Changes to a nanobody against a Tenacibaculum DUF6984 protein

The target, a DUF6984 domain-containing protein from Tenacibaculum: MIREIREEEKKLIAHIVKDEIEIPKFIRELKDGGMGSISFDLNKKSIRYESLFNAEFIDSDGLLVDIELTIDEQGNLFEFDFFKVDFNKLINYPKYENLTITKCNI

The starting binder, a 116-residue nanobody: QVQLVESGGGLVQPRGSLRLSCAASGFAVSFRPISWYRQAPGKEREMVSTIVGILAVTNYSDSVKGRFTISRDNAKNTVYLHMNSLKPEDTAVYYCNAGPTESYPWGQGTQVTVSS

Co-folded model of the target and the binder:
Amino acid sequence: MIREIREEEKKLIAHIVKDEIEIPKFIRELKDGGMGSISFDLNKKSIRYESLFNAEFIDSDGLLVDIELTIDEQGNLFEFDFFKVDFNKLINYPKYENLTITKCNI
Amino acid sequence: QVQLVESGGGLVQPRGSLRLSCAASGFAVSFRPISWYRQAPGKEREMVSTIVGILAVTNYSDSVKGRFTISRDNAKNTVYLHMNSLKPEDTAVYYCNAGPTESYPWGQGTQVTVSS
């Protein structure tokens, strides 16, 4: 489903990329069971090139969630992936200060 | 380009053991969730086990808890599935995958057959 990016999504991504990469207004929700993954490749015409950012956080149910922000070959945002360890829905969208950062190439 | 290659499958007797390997290239296994799935003939692919994060947090489906152990070797960029106490119902093609995203394609899988 293509929709406008939510404010909480935009705020988190903006903290990650600052002014270095444009954040698109529209995104495509991924079918991940409500874990929160989104694609910036609306027409499925780009290819993942590189991971810019990896982090983890603990959701309000105590479970680990892994996140990754990637770019395509043109340097545009590609996907923002969420993976909750039990595959259940994300309960609370994280803020930047809640992240344990494991990789940052911005 | 990212790739995951499964290996280590084979024919094994009931109550036997087997170790599967998932070798990654194009990314570090320590930075991605890695999950084992399996698909038996005529069935949908199902999650078996997952390993996530720098602390290697693990999860298992109820059908394999206590019998299977997932582990990770960051130096070899490989994830393992240690299968013990195998049963005929564990017969399937086993796949590893780096999460339910479009960024990480599925591999060919490795066949595990548990016979009498």
């Amino acid at each position: 489903m293509i929709r406008e990016i939510r404010e909480e999504e935009k705020k988190l991504i903006a903290h990650i990329v600052k002014d270095e990469i444009e954040i698109p207004k529209f995104i495509r929700e991924l079918k991940d069971g409500g874990m929160g993954s989104i694609s910036f490749d609306l027409n499925k015409k780009s290819i993942r090139y590189e991971s810019l950012f990896n982090a983890e956080f603990i959701d309000s149910d105590g479970l680990l969630v892994d996140i990754e922000l990637t770019i395509d070959e043109q340097g545009n945002l590609f996907e923002f992936d969420f993976f909750k360890v039990d595959f259940n829905k994300l309960i609370n969208y994280p803020k930047y200060e809640n992240l344990t950062i494991t990789k940052c190439n911005i | 380009q990212v790739q995951l290659v499964e290996s280590g499958g084979g024919l094994v007797q009931p109550r036997g053991s087997l170790r599967l390997s998932c070798a990654a290239s194009g990314f570090a296994v320590s930075f991605r969730p890695i999950s084992w799935y399996r698909q038996a003939p005529g069935k949908e692919r199902e999650m078996v086990s997952t390993i996530v994060g720098i602390l290697a947090v693990t999860n298992y489906s109820d059908s394999v808890k206590g019998r299977f152990t997932i582990s990770r070797d960051n130096a070899k960029n490989t994830v393992y599935l240690h299968m013990n106490s195998l049963k005929p119902e564990d017969t399937a093609v086993y796949y590893c995958n780096a999460g339910p995203t479009e960024s990480y394609p599925w591999g060919q899988g490795t066949q595990v057959t548990v016979s009498s």

The site is mostly a surface of target strands carrying the acidic E56, D66, E68, E79 and D81. Beside these lie the hydrophobic L64, F83, V85 and F87, with R48 and K103 supplying positive charge. The nanobody starts with all three CDR loops and some framework against the target.

All structures and binding effects here come from prediction, and none is an experimental finding. Numbering is sequential along each chain, with no antibody scheme applied. Target residues are marked as such, and all others belong to the binder. Each mutant is compared with the parent sequence, the best design up to that point.

1. R32Y, P33I and Y104T together come out far behind in the prediction. The model cannot place this mutant reliably. In the parent sequence, R32 in CDR1 forms a salt bridge with target E68, P33 rests on target D66 and F83, and Y104 in CDR3 hydrogen-bonds to target R48 and E68. The changes remove a complementary charge, add a branched side chain and shorten a long polar one, and any of these could contribute.

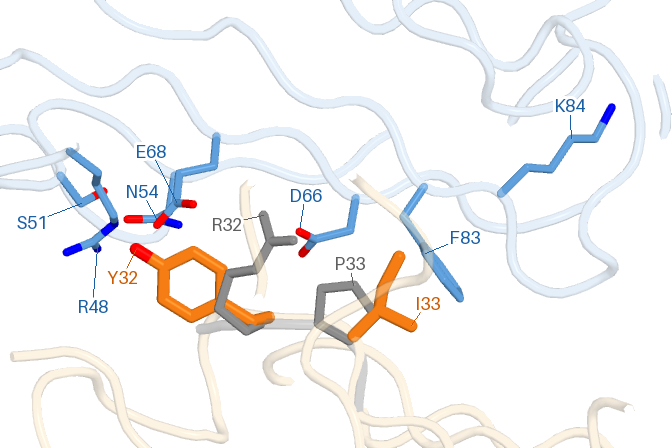
R32Y and P33I near target D66, E68 and F83, with the mutant laid onto the earlier pose; old side chains are gray, new ones orange and target residues blue. Throughout, dashed lines are the polar contacts of just the one model drawn; the description keeps to bonds found in a majority of the models.

2. With P33I alone, predicted affinity decreases sharply. Again no dependable binding pose emerges, so this change is enough to unsettle the modelled complex. Proline fits compactly against target D66 and F83, and the branched isoleucine may need more room than that spot offers.

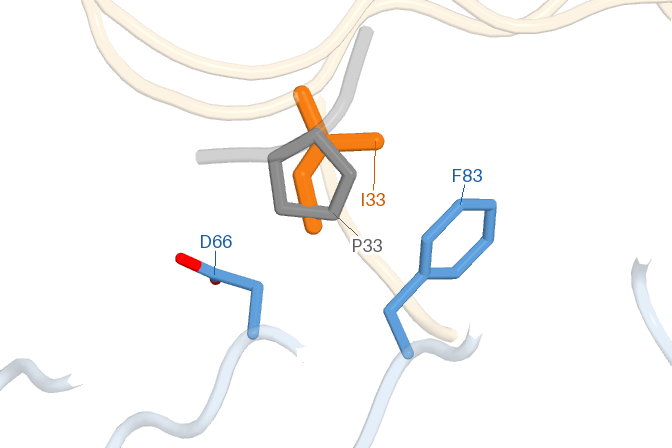
P33I beside target D66 and F83.

3. The P33A mutant is predicted to bind more tightly. Alanine keeps the contact with target F83 and makes a backbone hydrogen bond to target D66. Unlike proline, it has a backbone NH to offer a carboxylate. Isoleucine has one too, so the gain probably also depends on the side chain being small. This mutant becomes the parent sequence.

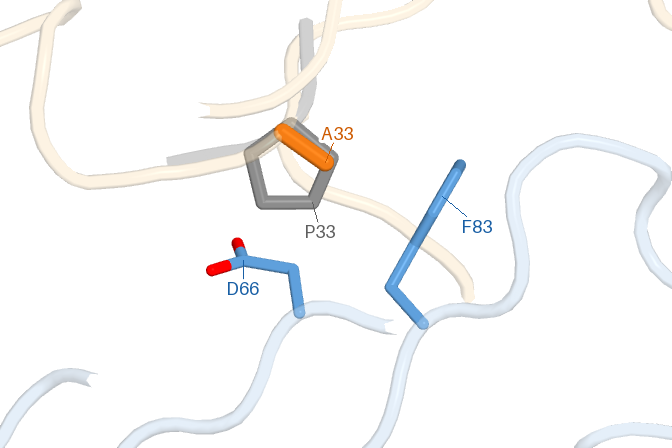
P33A beside target D66 and F83.

4. Combining I54L, G99A and Y104W decreases predicted affinity. In CDR2, L54 still touches target T102 but lacks the backbone hydrogen bond of I54 to target E56. A99 in CDR3 makes firmer contact with target F83 than glycine does. W104, without the tyrosine hydroxyl, gives up the bonds to target R48 and E68 and finds no stable partner. R32 now lies near the like-charged target R48, and A33 loses its bond to target D66. The polar losses plausibly outweigh the added packing.

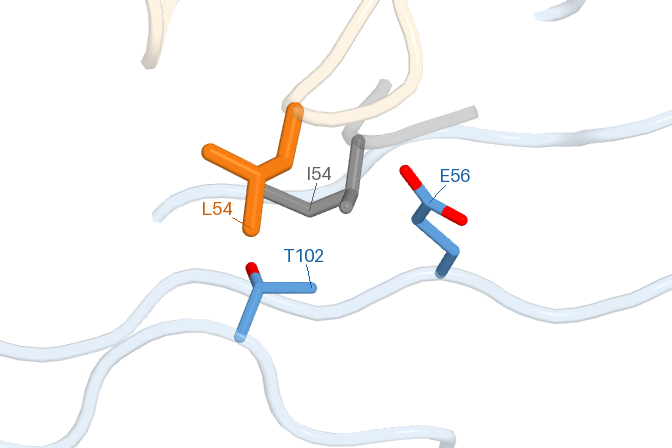
I54L beside target E56 and T102.

5. F31W, T50H and I54L give a mutant predicted to bind much more weakly. W31 in CDR1 keeps the backbone bond to target N54 and the contact with target K103, but leaves target T102. H50 in CDR2 retains threonine's contacts with target F83 and V85, reaches target F87 and bonds to the backbone of target V85. L54 keeps the contacts of I54. Although some CDR3 contacts rearrange, little here explains so large a drop.

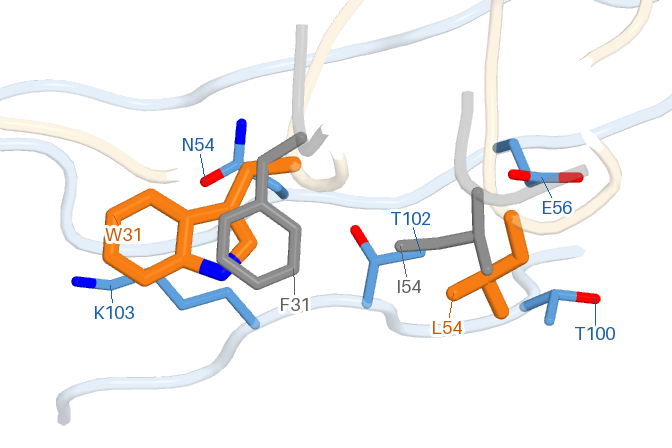
F31W and I54L near target N54, E56, T102 and K103.

6. T50F by itself falls far behind in the prediction. T50 lies against target F83 and V85, where an aromatic ring looks chemically reasonable, yet the mutant has no well-defined pose. The ring may be hard to accommodate with the surrounding residues of this parent sequence, though there are no reliable contacts to show it.

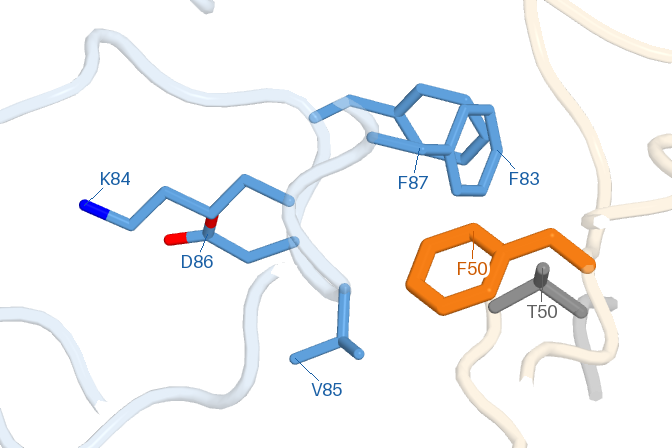
T50F beside target F83, V85 and F87.

7. For S103N, predicted affinity decreases steeply. In CDR3, S103 sits against target R48 and bonds to target E79 through both backbone and side chain. Asparagine keeps a side-chain bond to target E79 and touches target F78, but loses the other contacts. Neighbouring E102 also loses its backbone bond to target E79. The larger amide seems to disturb how this stretch of loop lies, and a new bond from G26 to target R48 does not compensate.

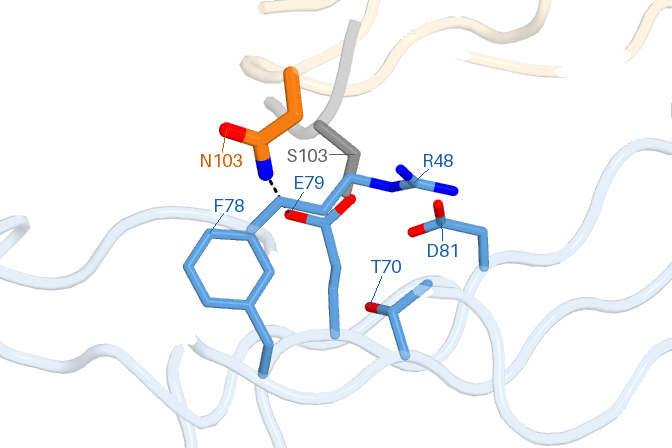
S103N among target R48, F78 and E79.

8. The mutant carrying N59Y, G99M and Y104W is predicted to bind far more weakly. Y59 still touches target V85 but lacks asparagine's hydrogen bond to that residue's backbone. M99 presses on target F83, while P100 leaves target D32 and M35. As in mutant 4, W104 has no lasting contact and R32 approaches target R48. The repetition suggests that tyrosine suits position 104 better, although both mutants also enlarge G99.

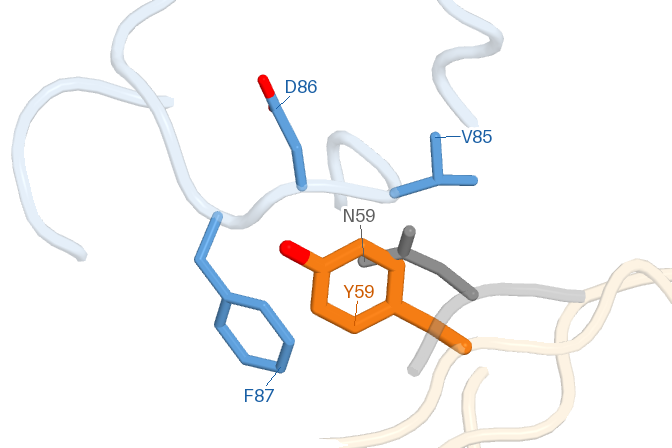
N59Y beside target V85, D86 and F87.

9. A28S, A33K and I34M, all in CDR1, come out well behind in the prediction. No trustworthy pose is found. Neither A28 nor I34 has a persistent target contact in the parent sequence, so suspicion falls on position 33. Lysine could in principle pair with target D66, but its length may crowd the space beside target F83, as inferred for isoleucine.

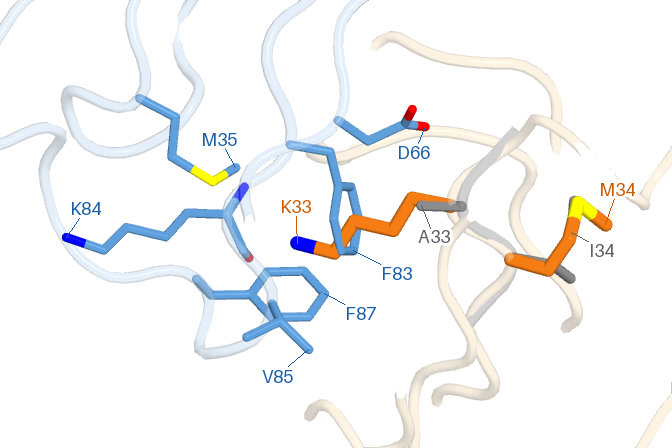
A33K and I34M near target D66 and F83, with the mutant laid onto the earlier pose.

10. With F31D, I34M and L55E, predicted affinity increases. D31 preserves the backbone bond to target N54 and trades phenylalanine's packing on target T102 and K103 for a salt bridge with that lysine. Positions 34 and 55 make no consistent target contact before or after. The charge pair is the most visible explanation, but indirect effects of the other changes cannot be excluded. All three carry forward, with A33, in the new parent sequence.

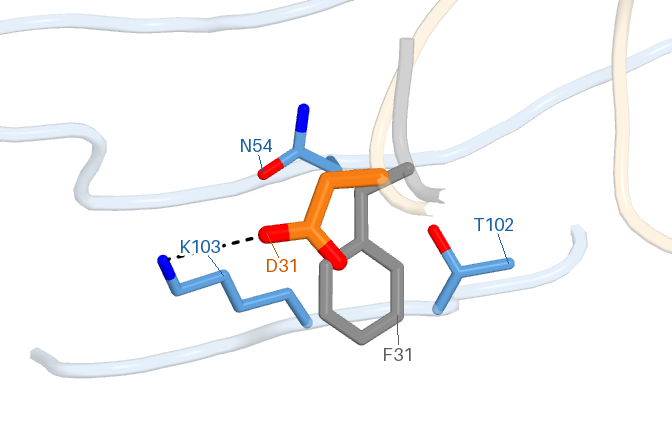
F31D beside target N54, T102 and K103.

11. V57I, T101D and E102S together produce a large decrease in predicted affinity. I57 only grazes target L64, which valine packs against. D101 leaves target D81, perhaps repelled by the shared negative charge, and bonds to the backbone of target K31. S102 removes an unfavorable acid near target E79, but also sacrifices glutamate's backbone bond to it, the salt bridge with target R28 and the packing on target L30. Weaker CDR3 anchoring is a likely contributor.

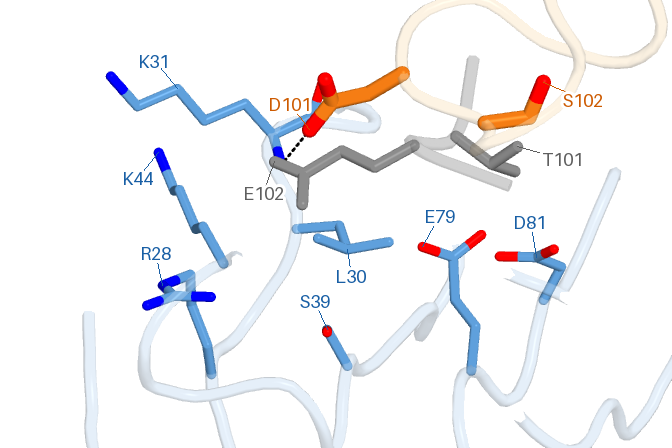
T101D and E102S near target R28, L30, K31, E79 and D81.

12. The D31R, I54N and T101H mutant is predicted to bind much more weakly. Its position on the target is uncertain. Arginine puts a positive charge where D31 pairs with target K103, asparagine replaces a hydrophobic side chain lying on target T102, and histidine adds bulk beside target D81. Each is a plausible cost, and their effects cannot be separated.

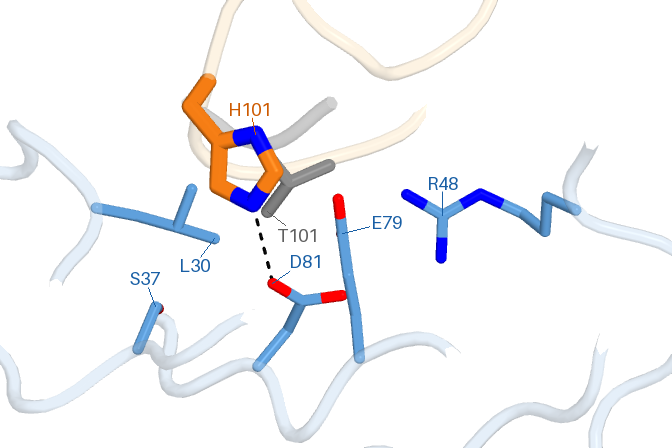
T101H near target R48, E79 and D81.

13. A28T, A33P and T50F together come out ahead in the prediction. F50 lies on target F83, V85 and F87, as threonine does in this parent sequence, but offers that hydrophobic patch more nonpolar surface. P33 packs on target D66 and F83 without alanine's backbone bond, and T28 stays clear of the target. S103 gains hydrogen bonds to target R48 and P100 reaches target D81, while D31 loses its salt bridge.

Both results overturn an earlier impression, since T50F alone fares badly in mutant 6 and alanine beats proline in mutant 3. Proline may shape CDR1 in a way that suits the nearby ring, but positions 28, 31, 34 and 55 also differ from mutant 6. This mutant becomes the parent sequence.

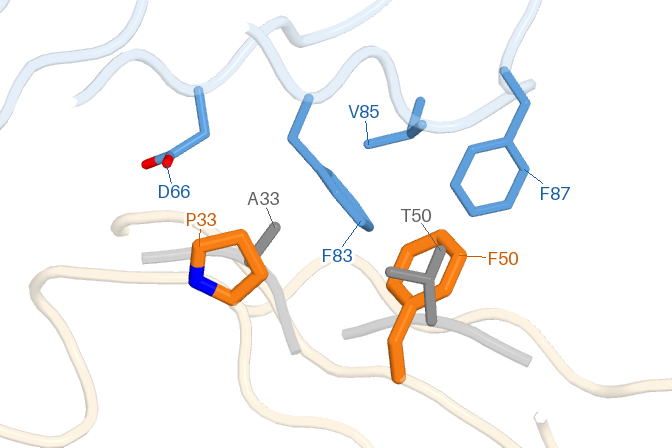
T50F and A33P against target D66, F83, V85 and F87.

14. Under F50M, I54N and P100Y, predicted affinity decreases greatly. M50 holds target F83 and F87 but lets go of target V85. N54 keeps the backbone bond to target E56 without isoleucine's packing on target E56 and T102. Y100 stays on target F83 and exchanges target D81 for target F87. S103 loses its backbone bond to target R48. The salt bridge from D31 to target K103 returns, but apparently cannot offset the looser fit.

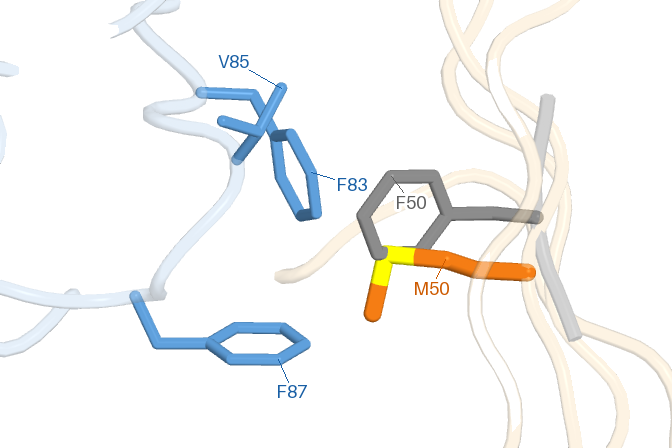
F50M beside target F83, V85 and F87.

15. D31Q, F50V and P100R leave the mutant far behind in the prediction. Q31 retains the backbone bond to target N54 but no longer packs on it. The smaller V50 misses target V85. R100 abandons proline's contacts with target D81 and F83 and lies against target D32 instead. E102 regains its salt bridge with target R28, yet thinner coverage of the hydrophobic patch probably costs more.

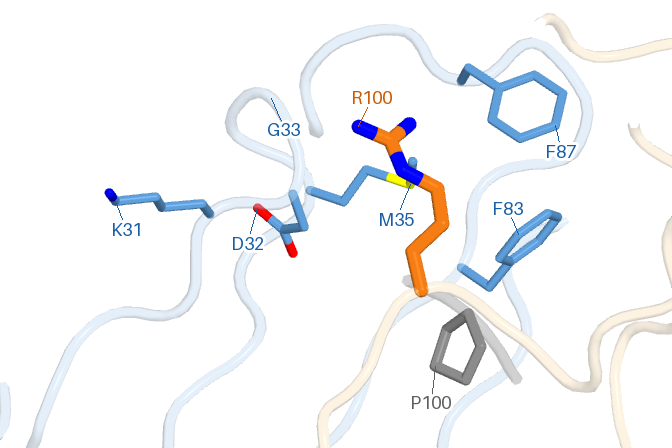
P100R near target D32, M35 and F83, with the old binder laid onto the new pose.

16. With F50T, I54L and T101S, the binder is predicted to bind far more weakly. T50 loses target V85, as M50 and V50 do. L54 keeps the backbone bond to target E56 but no longer packs against it. S101 gains a hydrogen bond to target E79, where threonine makes only marginal contacts with target R48 and D81. As in mutants 14 and 15, V57 leaves target V85 and S103 loses its backbone bond to target R48. This pattern suggests that F50 supports the wider pose, though it is never replaced alone.

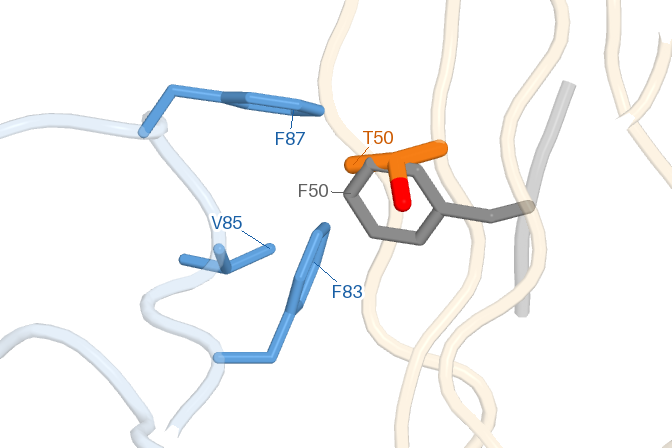
F50T beside target F83, V85 and F87.

17. G53H brings a large decrease in predicted affinity. Glycine in CDR2 sits in light contact with target E56 and L64. Histidine packs on target D66 and hydrogen-bonds to it, but the binder shifts. V52 leaves target D66 and F83, and I54 loses its backbone bond to target E56. The added side chain appears to displace its neighbours, at a cost that new CDR3 contacts do not repay.

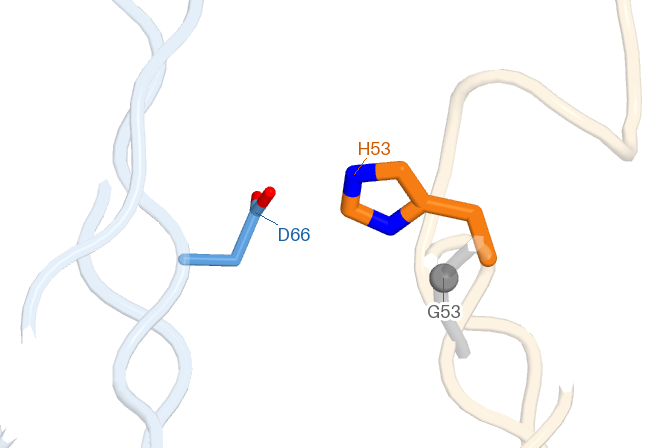
G53H beside target D66, with the old binder laid onto the new pose.

Mutant 13 is the best design overall. It differs from the start by A28T, F31D, I34M, T50F and L55E, comes out far ahead of it in the prediction, and has a confidently modelled interface.

The final sequence: QVQLVESGGGLVQPRGSLRLSCAASGFTVSDRPMSWYRQAPGKEREMVSFIVGIEAVTNYSDSVKGRFTISRDNAKNTVYLHMNSLKPEDTAVYYCNAGPTESYPWGQGTQVTVSS

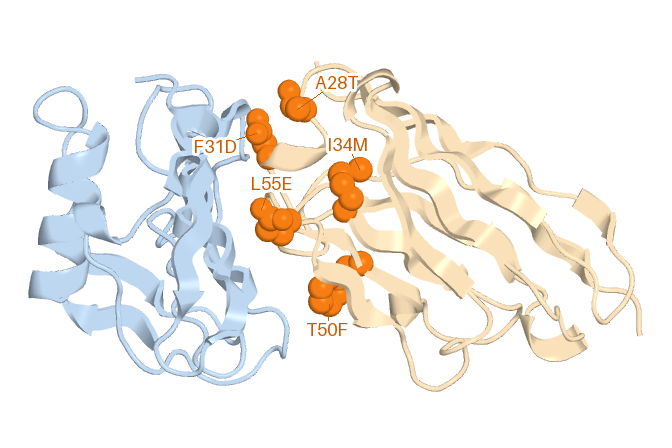
The final complex, with the target pale blue, the binder pale orange and side chains that differ from the start as orange spheres.

Against this target, the predictions favor hydrophobic coverage of target L64, F83, V85 and F87, supplied by M47, F50, V52, V57 and the compact prolines at 33 and 100. The aromatic ring at 50 depends on context and is favored here only in a design that also has P33. Position 33 does best with a small residue, alanine or proline, and position 53 with glycine.

Around that patch, the predictions favor well-placed polar contacts. R32 pairs with target E68, the small S103 bonds to target R48, and Y104 bonds to target R48 and D81. D31 and I54 make backbone bonds to target N54 and E56, and isoleucine adds packing on target T102. The acid at 31 belongs to a favored combination, although its salt bridge is absent from the final model.

The clearest changes to avoid are isoleucine at 33, histidine at 53 and asparagine at 103, each strongly disfavored on its own. Evidence against lysine at 33, bulky residues at 100 and replacements for I54 or Y104 is less direct, because it comes from combined changes. A new hydrogen bond or salt bridge is not enough when the surrounding fit is lost.